A largely helical patch on the ribonuclease VapC poses a mixed chemical problem. Aliphatic and aromatic side chains lie among charged and polar ones, so a binder must cover greasy surface without stranding polar groups away from water or a partner.

Target sequence: MFLLDTNVISELRRPDKAHRNVAAWASSIPAASFFISVISILEIELGARLIERKDTTQGAILRAWIDNHILARFEDRILAIDTAVAQRCAQLHVPNPRAERDALIAATAFVHGLTIVTRNVGDFEPIGVPLLNPWGDA

Starting antibody Fv: VH: EVQLVQSGAEVKKPGASVKVSCKASGYISNFLAIHWVRQAPGQGLEWIGGINPLTGSTVYRRKFQGRVTMTADTSTSTVYMELSSLRSEDTAVYYCARLGGSLDLGVWGQGTLVTVSS VL: DVQVTQSPSSLSASVGDRVTITCRSSQSAYHPLLGNLLSWYLHKPGKAPQLLIYEASNRASGVPDRFSGSGSGTDFTLTISSLQPEDFATYYCMQSGVISNTFGQGTKVEIK

This is the structural model for those sequences.
Amino acid sequence: MFLLDTNVISELRRPDKAHRNVAAWASSIPAASFFISVISILEIELGARLIERKDTTQGAILRAWIDNHILARFEDRILAIDTAVAQRCAQLHVPNPRAERDALIAATAFVHGLTIVTRNVGDFEPIGVPLLNPWGDA
Amino acid sequence: EVQLVQSGAEVKKPGASVKVSCKASGYISNFLAIHWVRQAPGQGLEWIGGINPLTGSTVYRRKFQGRVTMTADTSTSTVYMELSSLRSEDTAVYYCARLGGSLDLGVWGQGTLVTVSS
Amino acid sequence: DVQVTQSPSSLSASVGDRVTITCRSSQSAYHPLLGNLLSWYLHKPGKAPQLLIYEASNRASGVPDRFSGSGSGTDFTLTISSLQPEDFATYYCMQSGVISNTFGQGTKVEIK
Repeated sequence: MFLLDTNVISELRRPDKAHRNVAAWASSIPAASFFISVISILEIELGARLIERKDTTQGAILRAWIDNHILARFEDRILAIDTAVAQRCAQLHVPNPRAERDALIAATAFVHGLTIVTRNVGDFEPIGVPLLNPWGDA
Repeated sequence: EVQLVQSGAEVKKPGASVKVSCKASGYISNFLAIHWVRQAPGQGLEWIGGINPLTGSTVYRRKFQGRVTMTADTSTSTVYMELSSLRSEDTAVYYCARLGGSLDLGVWGQGTLVTVSS
Repeated sequence: DVQVTQSPSSLSASVGDRVTITCRSSQSAYHPLLGNLLSWYLHKPGKAPQLLIYEASNRASGVPDRFSGSGSGTDFTLTISSLQPEDFATYYCMQSGVISNTFGQGTKVEIK
């Protein structure tokens, strides 16, 4: 069971343009094994709103992708920040504060027993959650 | 348990507009899209577009862009499809359907016959 | 633009026959995050369409096990293993795209 970081979700939006190792890895996994954090919903929504200001055509495509595909497909597999995740996240900031969103994602993975899939393993490595970088050598 | 109930049959003249409603019962705080599909006499199923009732975001088949408008009223759990500049070719049964987590259309309204005749 | 073609356009068969309907898409129906984006529907006159198969091969709730779906990529098949009198209908496949959905043109199954 995998918790997809935002960069994996974004990379796979257009699988014909995705890095071949990422696309191949994702294709080898049942789609039902993929989970995402509400933090990733925040991040893709933010990205779409920023693009909408620059390029209304591209923004509309990203809007349709979020609203009609991601939200539908992941309906029961979008993990909220509840009390357990919040308390775990607080532990990760002591003694050394971490990047806020990364800590929330890591706490989500800890509470739910998930492996984080990310391009940026260095952001998570000190925390000690199970990690997978699908951009690695094939 | 979601049921979709559509408004009744309509008769319109060419050039007019029609607005069909689709009310969801038991459909609360669900952000899944409602899609619209039609079937003209002797023809197959034709997808028109969809709306996310929570955000109001829409997607329309290119053929209908400029003539179709979909809206949602979350206080009544109702979505609407308005088709303007009607032609005789728009005579069809119009269905709403709920997009499922497998991106299928698993729950359908009963259909609304729209007849366009002079 | 995704194009979806069903074959045959119509067929006649007897009760008990095995019936096979094919669906071919101009673009792969597989998405690594979204899964197999192909579904099958039954439609009878005067009734709403009914979902039969989702994600290429999964039967919807209440659908008899004589209905099965198979295939991947661009080529998909709906099979009725032993045709029953109530199975006369028009059958549609639909491919779900990122910003659009496309139905096949339909296959009318007539019982002899």

Antibody residues are marked HC (heavy chain) or LC (light chain), and unmarked residues belong to VapC. Numbering runs sequentially along each chain. All structures and binding outcomes here are computational estimates, and none has been measured. Each mutant is built on and compared with the incumbent, the best design so far.

## Mutant 1

Problem: What do HC Leu32→Tyr, HC Asn52→Tyr and LC Gly97→Arg do together?

Solution: Predicted affinity is lower. The substitutions add bulk to CDR-H1, CDR-H2 and CDR-L3, but neither the start nor the mutant is reliably placed on VapC, so contacts cannot explain the result.

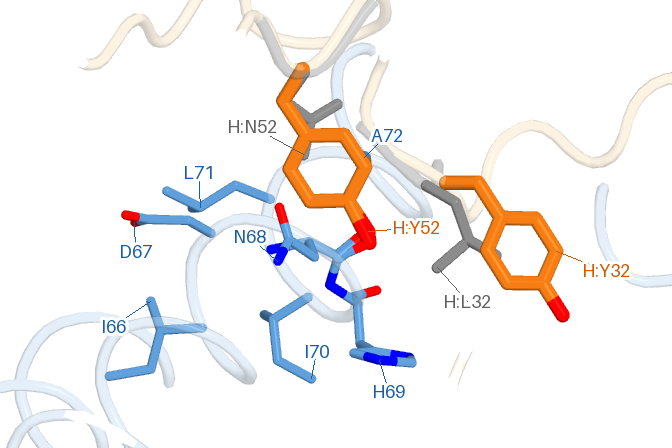
HC Asn52→Tyr and HC Leu32→Tyr near Asp67, Asn68 and Leu71, with the old binder overlaid on the new pose (old side chains gray, new orange, target blue). In every panel, a dashed line is a polar contact in that particular model; the text follows the consensus of the predictions, so the two can differ.

## Mutant 2

Problem: How does LC Pro32→Tyr, in CDR-L1, fare?

Solution: It is predicted to weaken binding. Replacing proline frees the backbone and may loosen the loop, though there is no trustworthy pose against which to check this.

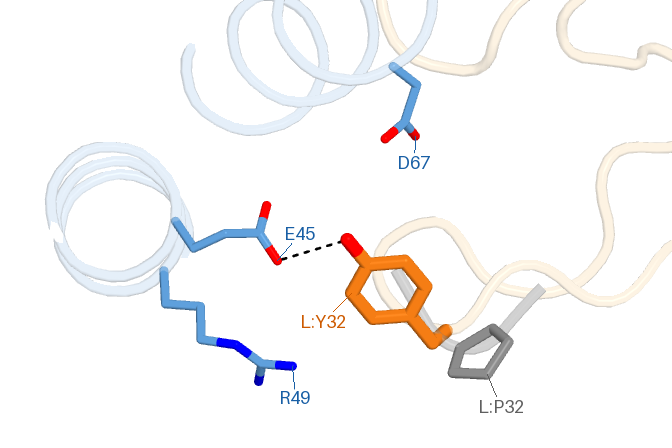
LC Pro32→Tyr with Glu45, Arg49 and Asp67, the old binder overlaid on the new pose.

## Mutant 3

Problem: What follows from HC Leu32→Tyr, HC Ser102→Tyr and LC Leu33→Tyr?

Solution: Computed binding goes down. Tyrosine is common in antibody interfaces, yet adding it to CDR-H1, CDR-H3 and CDR-L1 leaves the binding mode undefined. The start remains the incumbent.

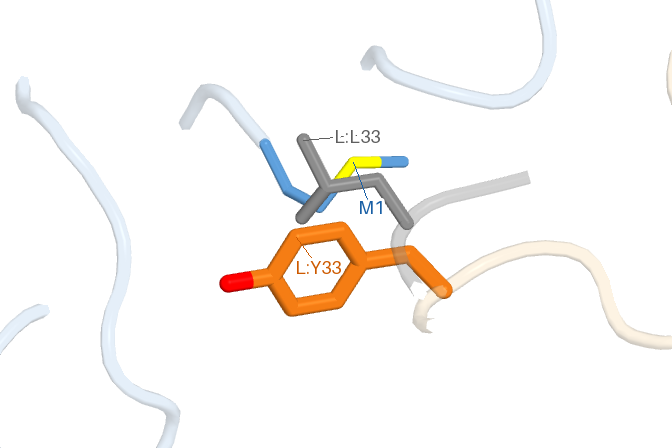
LC Leu33→Tyr with Met1, the old binder overlaid on the new pose.

## Mutant 4

Problem: How do HC Asn52→Arg, HC Ser102→Gly and LC Asn101→Ile affect the complex?

Solution: They are predicted to stabilize it, and all are carried forward. A credible pose emerges, in which HC Arg52 of CDR-H2 lies against Asp67 and Leu71 and forms a salt bridge with the aspartate. Arginine suits this pairing, having a charged tip on a hydrocarbon stem. HC Gly102 only grazes Arg73, and LC Ile101 makes no consistent contact. The arginine is a plausible cause, but its contribution is not isolated.

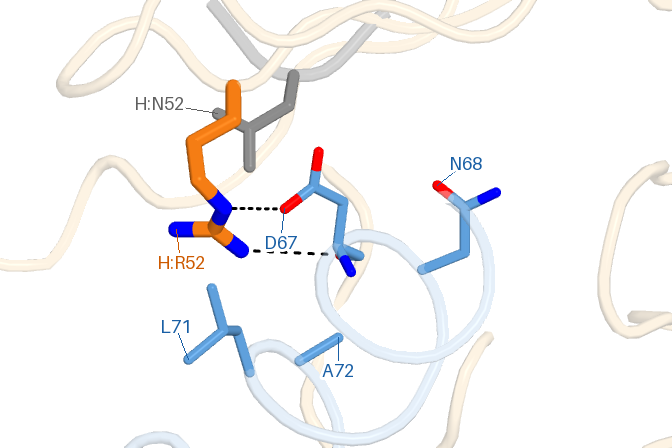
HC Asn52→Arg with Asp67, Asn68, Leu71 and Ala72.

## Mutant 5

Problem: What does HC Leu103→His do in CDR-H3?

Solution: Predicted affinity is much lower. The leucine rests against His69, Ala72 and Arg73, whereas the mutant has no dependable pose. A rigid, polar imidazole may fit poorly beside a histidine and an arginine.

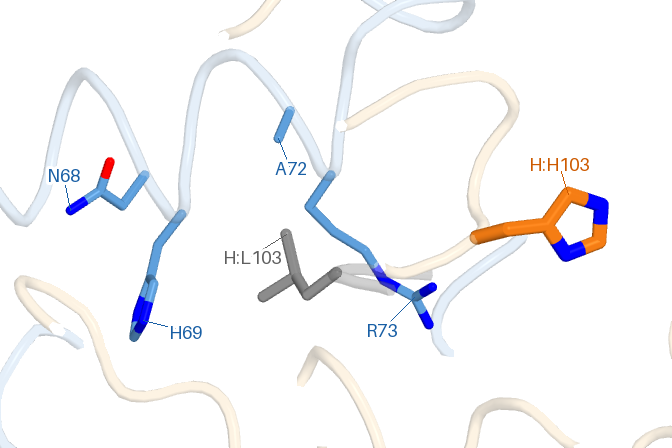
HC Leu103→His, overlaid on the earlier pose, with His69, Ala72 and Arg73.

## Mutant 6

Problem: What is the effect of LC Pro32→His?

Solution: It is predicted to impair binding severely. Proline nestles against Leu12, Pro15 and Ala26, and with histidine the antibody's placement becomes uncertain. This nonpolar patch probably prefers the compact hydrocarbon ring.

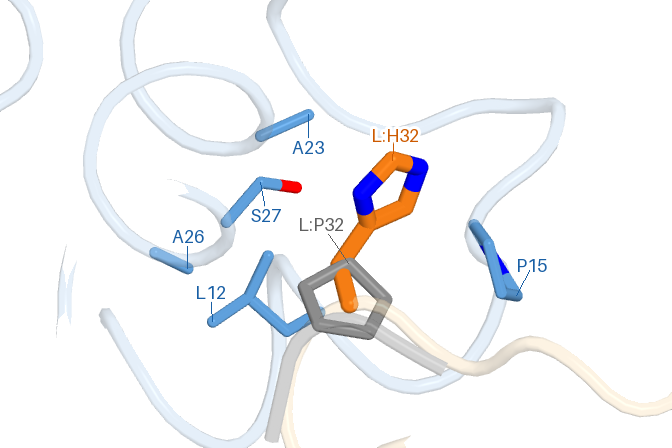
LC Pro32→His with Leu12, Pro15 and Ala26.

## Mutant 7

Problem: How does HC Arg98→Phe, in CDR-H3, compare with the incumbent?

Solution: Computed binding goes down. The arginine forms a salt bridge with Glu75, which phenylalanine cannot do. Losing that charge pair may be why the mutant lacks a settled pose.

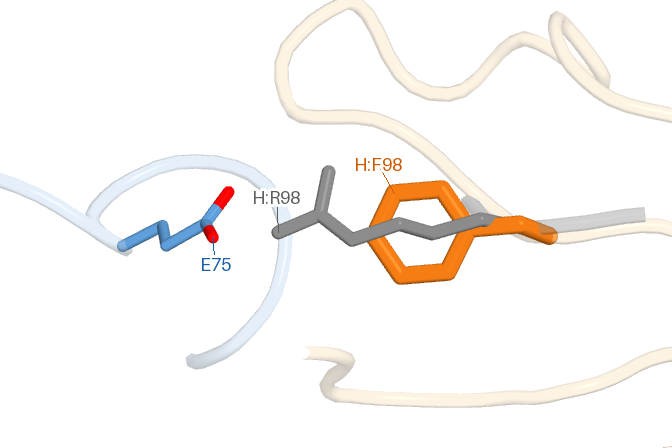
HC Arg98→Phe with Glu75.

## Mutant 8

Problem: What happens with LC Pro32→Asn?

Solution: It is predicted to destabilize the complex greatly. Proline's fit against Leu12, Pro15 and Ala26 gives way to an unresolved interface. Since asparagine is small, bulk alone cannot explain the losses here. Tyrosine, histidine and asparagine all add polarity and remove proline's backbone constraint, and either effect could matter.

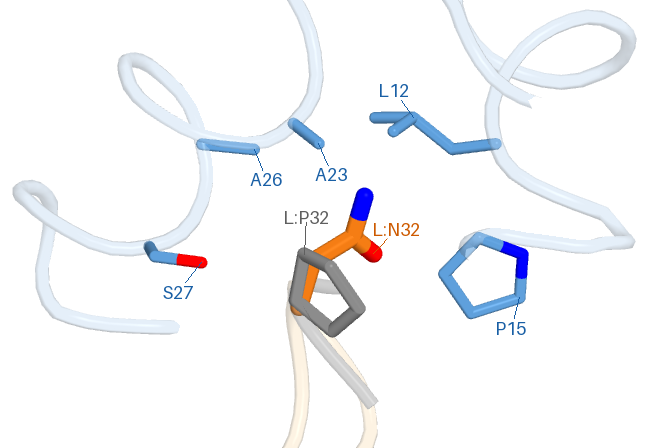
LC Pro32→Asn, overlaid on the earlier pose, with Leu12, Pro15 and Ala26.

## Mutant 9

Problem: Which way does HC Leu103→Ser move computed binding?

Solution: It goes up, and the serine is kept. Leucine's packing against His69, Ala72 and Arg73 is exchanged for hydrogen bonds to His69 and the backbone of Asn68. Given histidine's result, the position seems to reward a small, well-placed hydroxyl more than polarity in general. The gain comes despite losses elsewhere: the backbone hydrogen bond from HC Gly101 to Arg73, and the packing of LC Pro32 with Ala26 and LC Val98 with Trp65.

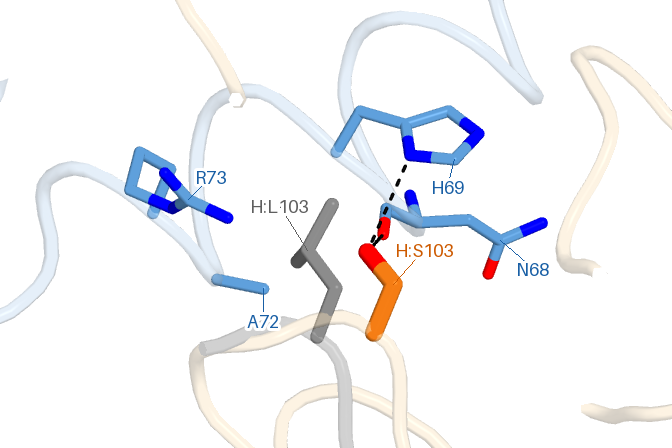
HC Leu103→Ser with Asn68, His69, Ala72 and Arg73.

## Mutant 10

Problem: What comes of combining HC Arg52→Lys, HC Thr55→Ala and LC Leu33→Tyr?

Solution: Predicted affinity is far lower, and no clear pose remains. In the incumbent, HC Arg52 meets Asp67 and Leu71, LC Leu33 sits against Leu12 and Phe34, and HC Thr55 has no lasting contact. Lysine keeps the charge but lacks arginine's broad guanidinium, while tyrosine may crowd a hydrophobic spot. Their effects cannot be separated.

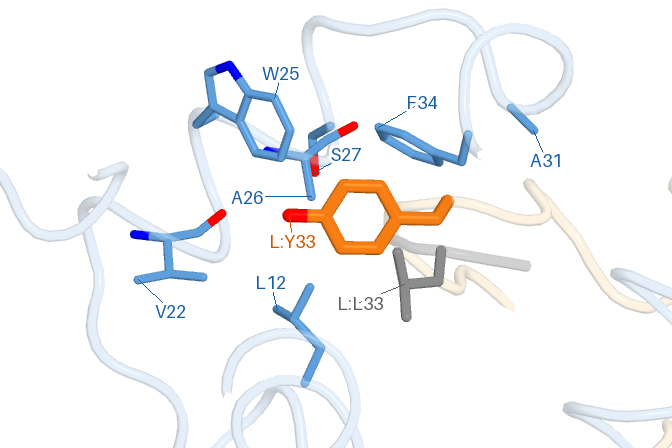
LC Leu33→Tyr, overlaid on the earlier pose, with Leu12, Trp25 and Phe34.

## Mutant 11

Problem: How do HC Gly101→Trp and LC His31→Trp fare?

Solution: The pair is predicted to weaken binding sharply. HC Gly101 merely brushes Ala72 and Arg73, but LC His31 hydrogen-bonds to the Leu12 backbone and fits against Leu12, Pro15 and Trp65. The mutant cannot be placed with confidence, perhaps because one or both indole rings lack room.

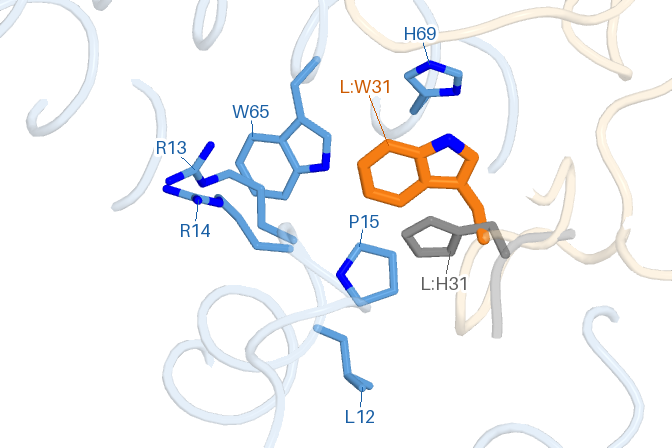
LC His31→Trp with Leu12, Pro15 and Trp65.

## Mutant 12

Problem: What do LC Gly97→Leu and LC Ile99→Phe do in CDR-L3?

Solution: They are predicted to improve binding, giving a new incumbent. LC Leu97 retains glycine's backbone hydrogen bond to His69. LC Phe99 keeps isoleucine's contacts with Ile61 and Ala64 and also reaches Ala60. Broader coverage of this nonpolar helix face may help, though neither substitution is tested alone.

The heavy chain's contacts also shift. HC Phe31 gains Ile78, HC Val59 gains Arg63 and HC Ser57 hydrogen-bonds to Asp67, while HC Leu32 loses Ala72.

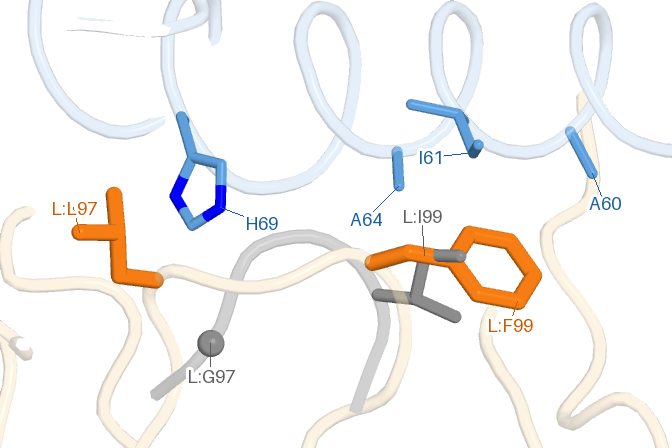
LC Ile99→Phe and LC Gly97→Leu with Ala60, Ile61, Ala64 and His69.

## Mutant 13

Problem: What results from HC Thr58→Trp with LC Leu34→Asp?

Solution: Computed binding goes down steeply, and the pose becomes unreliable. HC Thr58 hardly reaches Arg63, whereas LC Leu34 lies against Trp65, His69 and Arg73. Burying a carboxylate there probably costs more than the nearby arginine repays, though the added tryptophan could also interfere.

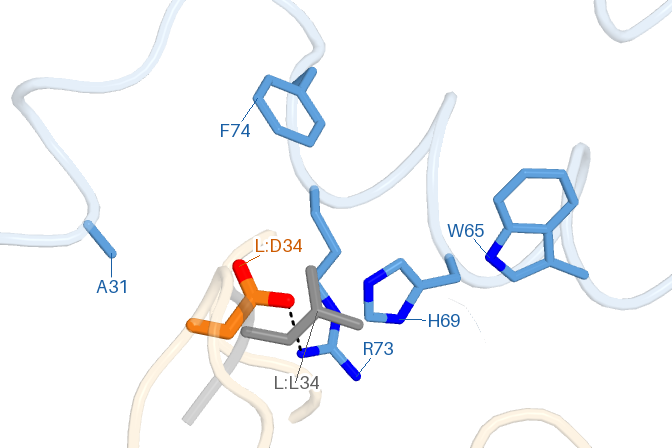
LC Leu34→Asp with Trp65, His69 and Arg73.

## Mutant 14

Problem: How does the complex respond to HC Arg52→Asp and LC His31→Tyr?

Solution: They are predicted to destabilize it greatly, leaving no convincing pose. In the incumbent, HC Arg52 still lies against Asp67 and Leu71, now without the salt bridge, and an aspartate there could repel Asp67. Tyrosine may disrupt the hydrogen bond from LC His31 to the Leu12 backbone and its fit beside Pro15 and Trp65. Either substitution could be responsible.

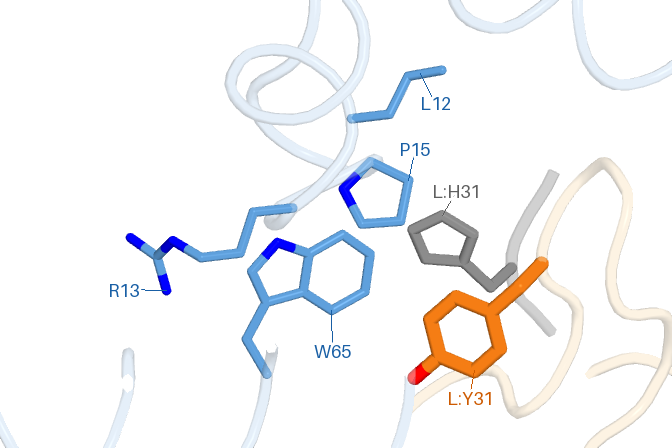
LC His31→Tyr, overlaid on the earlier pose, with Leu12, Pro15 and Trp65.

## What VapC asks of a binder

Mutant 12 is the best design overall, with much higher predicted affinity than the start and a moderately confident modelled interface. It carries HC Asn52→Arg, HC Ser102→Gly, HC Leu103→Ser, LC Gly97→Leu, LC Ile99→Phe and LC Asn101→Ile.

Final antibody Fv: VH: EVQLVQSGAEVKKPGASVKVSCKASGYISNFLAIHWVRQAPGQGLEWIGGIRPLTGSTVYRRKFQGRVTMTADTSTSTVYMELSSLRSEDTAVYYCARLGGGSDLGVWGQGTLVTVSS VL: DVQVTQSPSSLSASVGDRVTITCRSSQSAYHPLLGNLLSWYLHKPGKAPQLLIYEASNRASGVPDRFSGSGSGTDFTLTISSLQPEDFATYYCMQSLVFSITFGQGTKVEIK

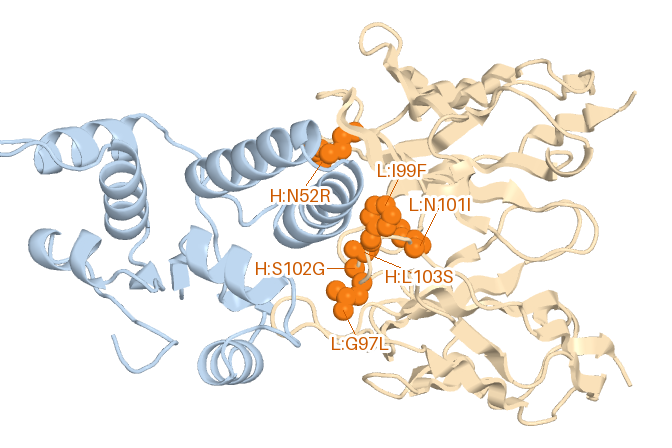
The final complex, with VapC pale blue, the antibody pale orange and side chains that differ from the start as orange spheres.

The predictions favor a closely fitted, largely nonpolar light-chain surface: LC His31, LC Pro32 and LC Leu33 around Leu12 and Pro15, LC Leu34 against Trp65, and aromatic LC Phe99 over Ala60, Ile61 and Ala64. On the heavy chain they favor specific polar partners, with HC Arg52 beside Asp67 and the small hydroxyl of HC Ser103 at Asn68 and His69. They also favor keeping HC Arg98, although its salt bridge with Glu75 is not among the final contacts.

Single substitutions argue against replacing LC Pro32 with polar or aromatic residues, and against HC His103 or HC Phe98. Combined substitutions suggest, less firmly, avoiding larger aromatics in CDR-L1 and acidic groups facing Asp67 or Trp65.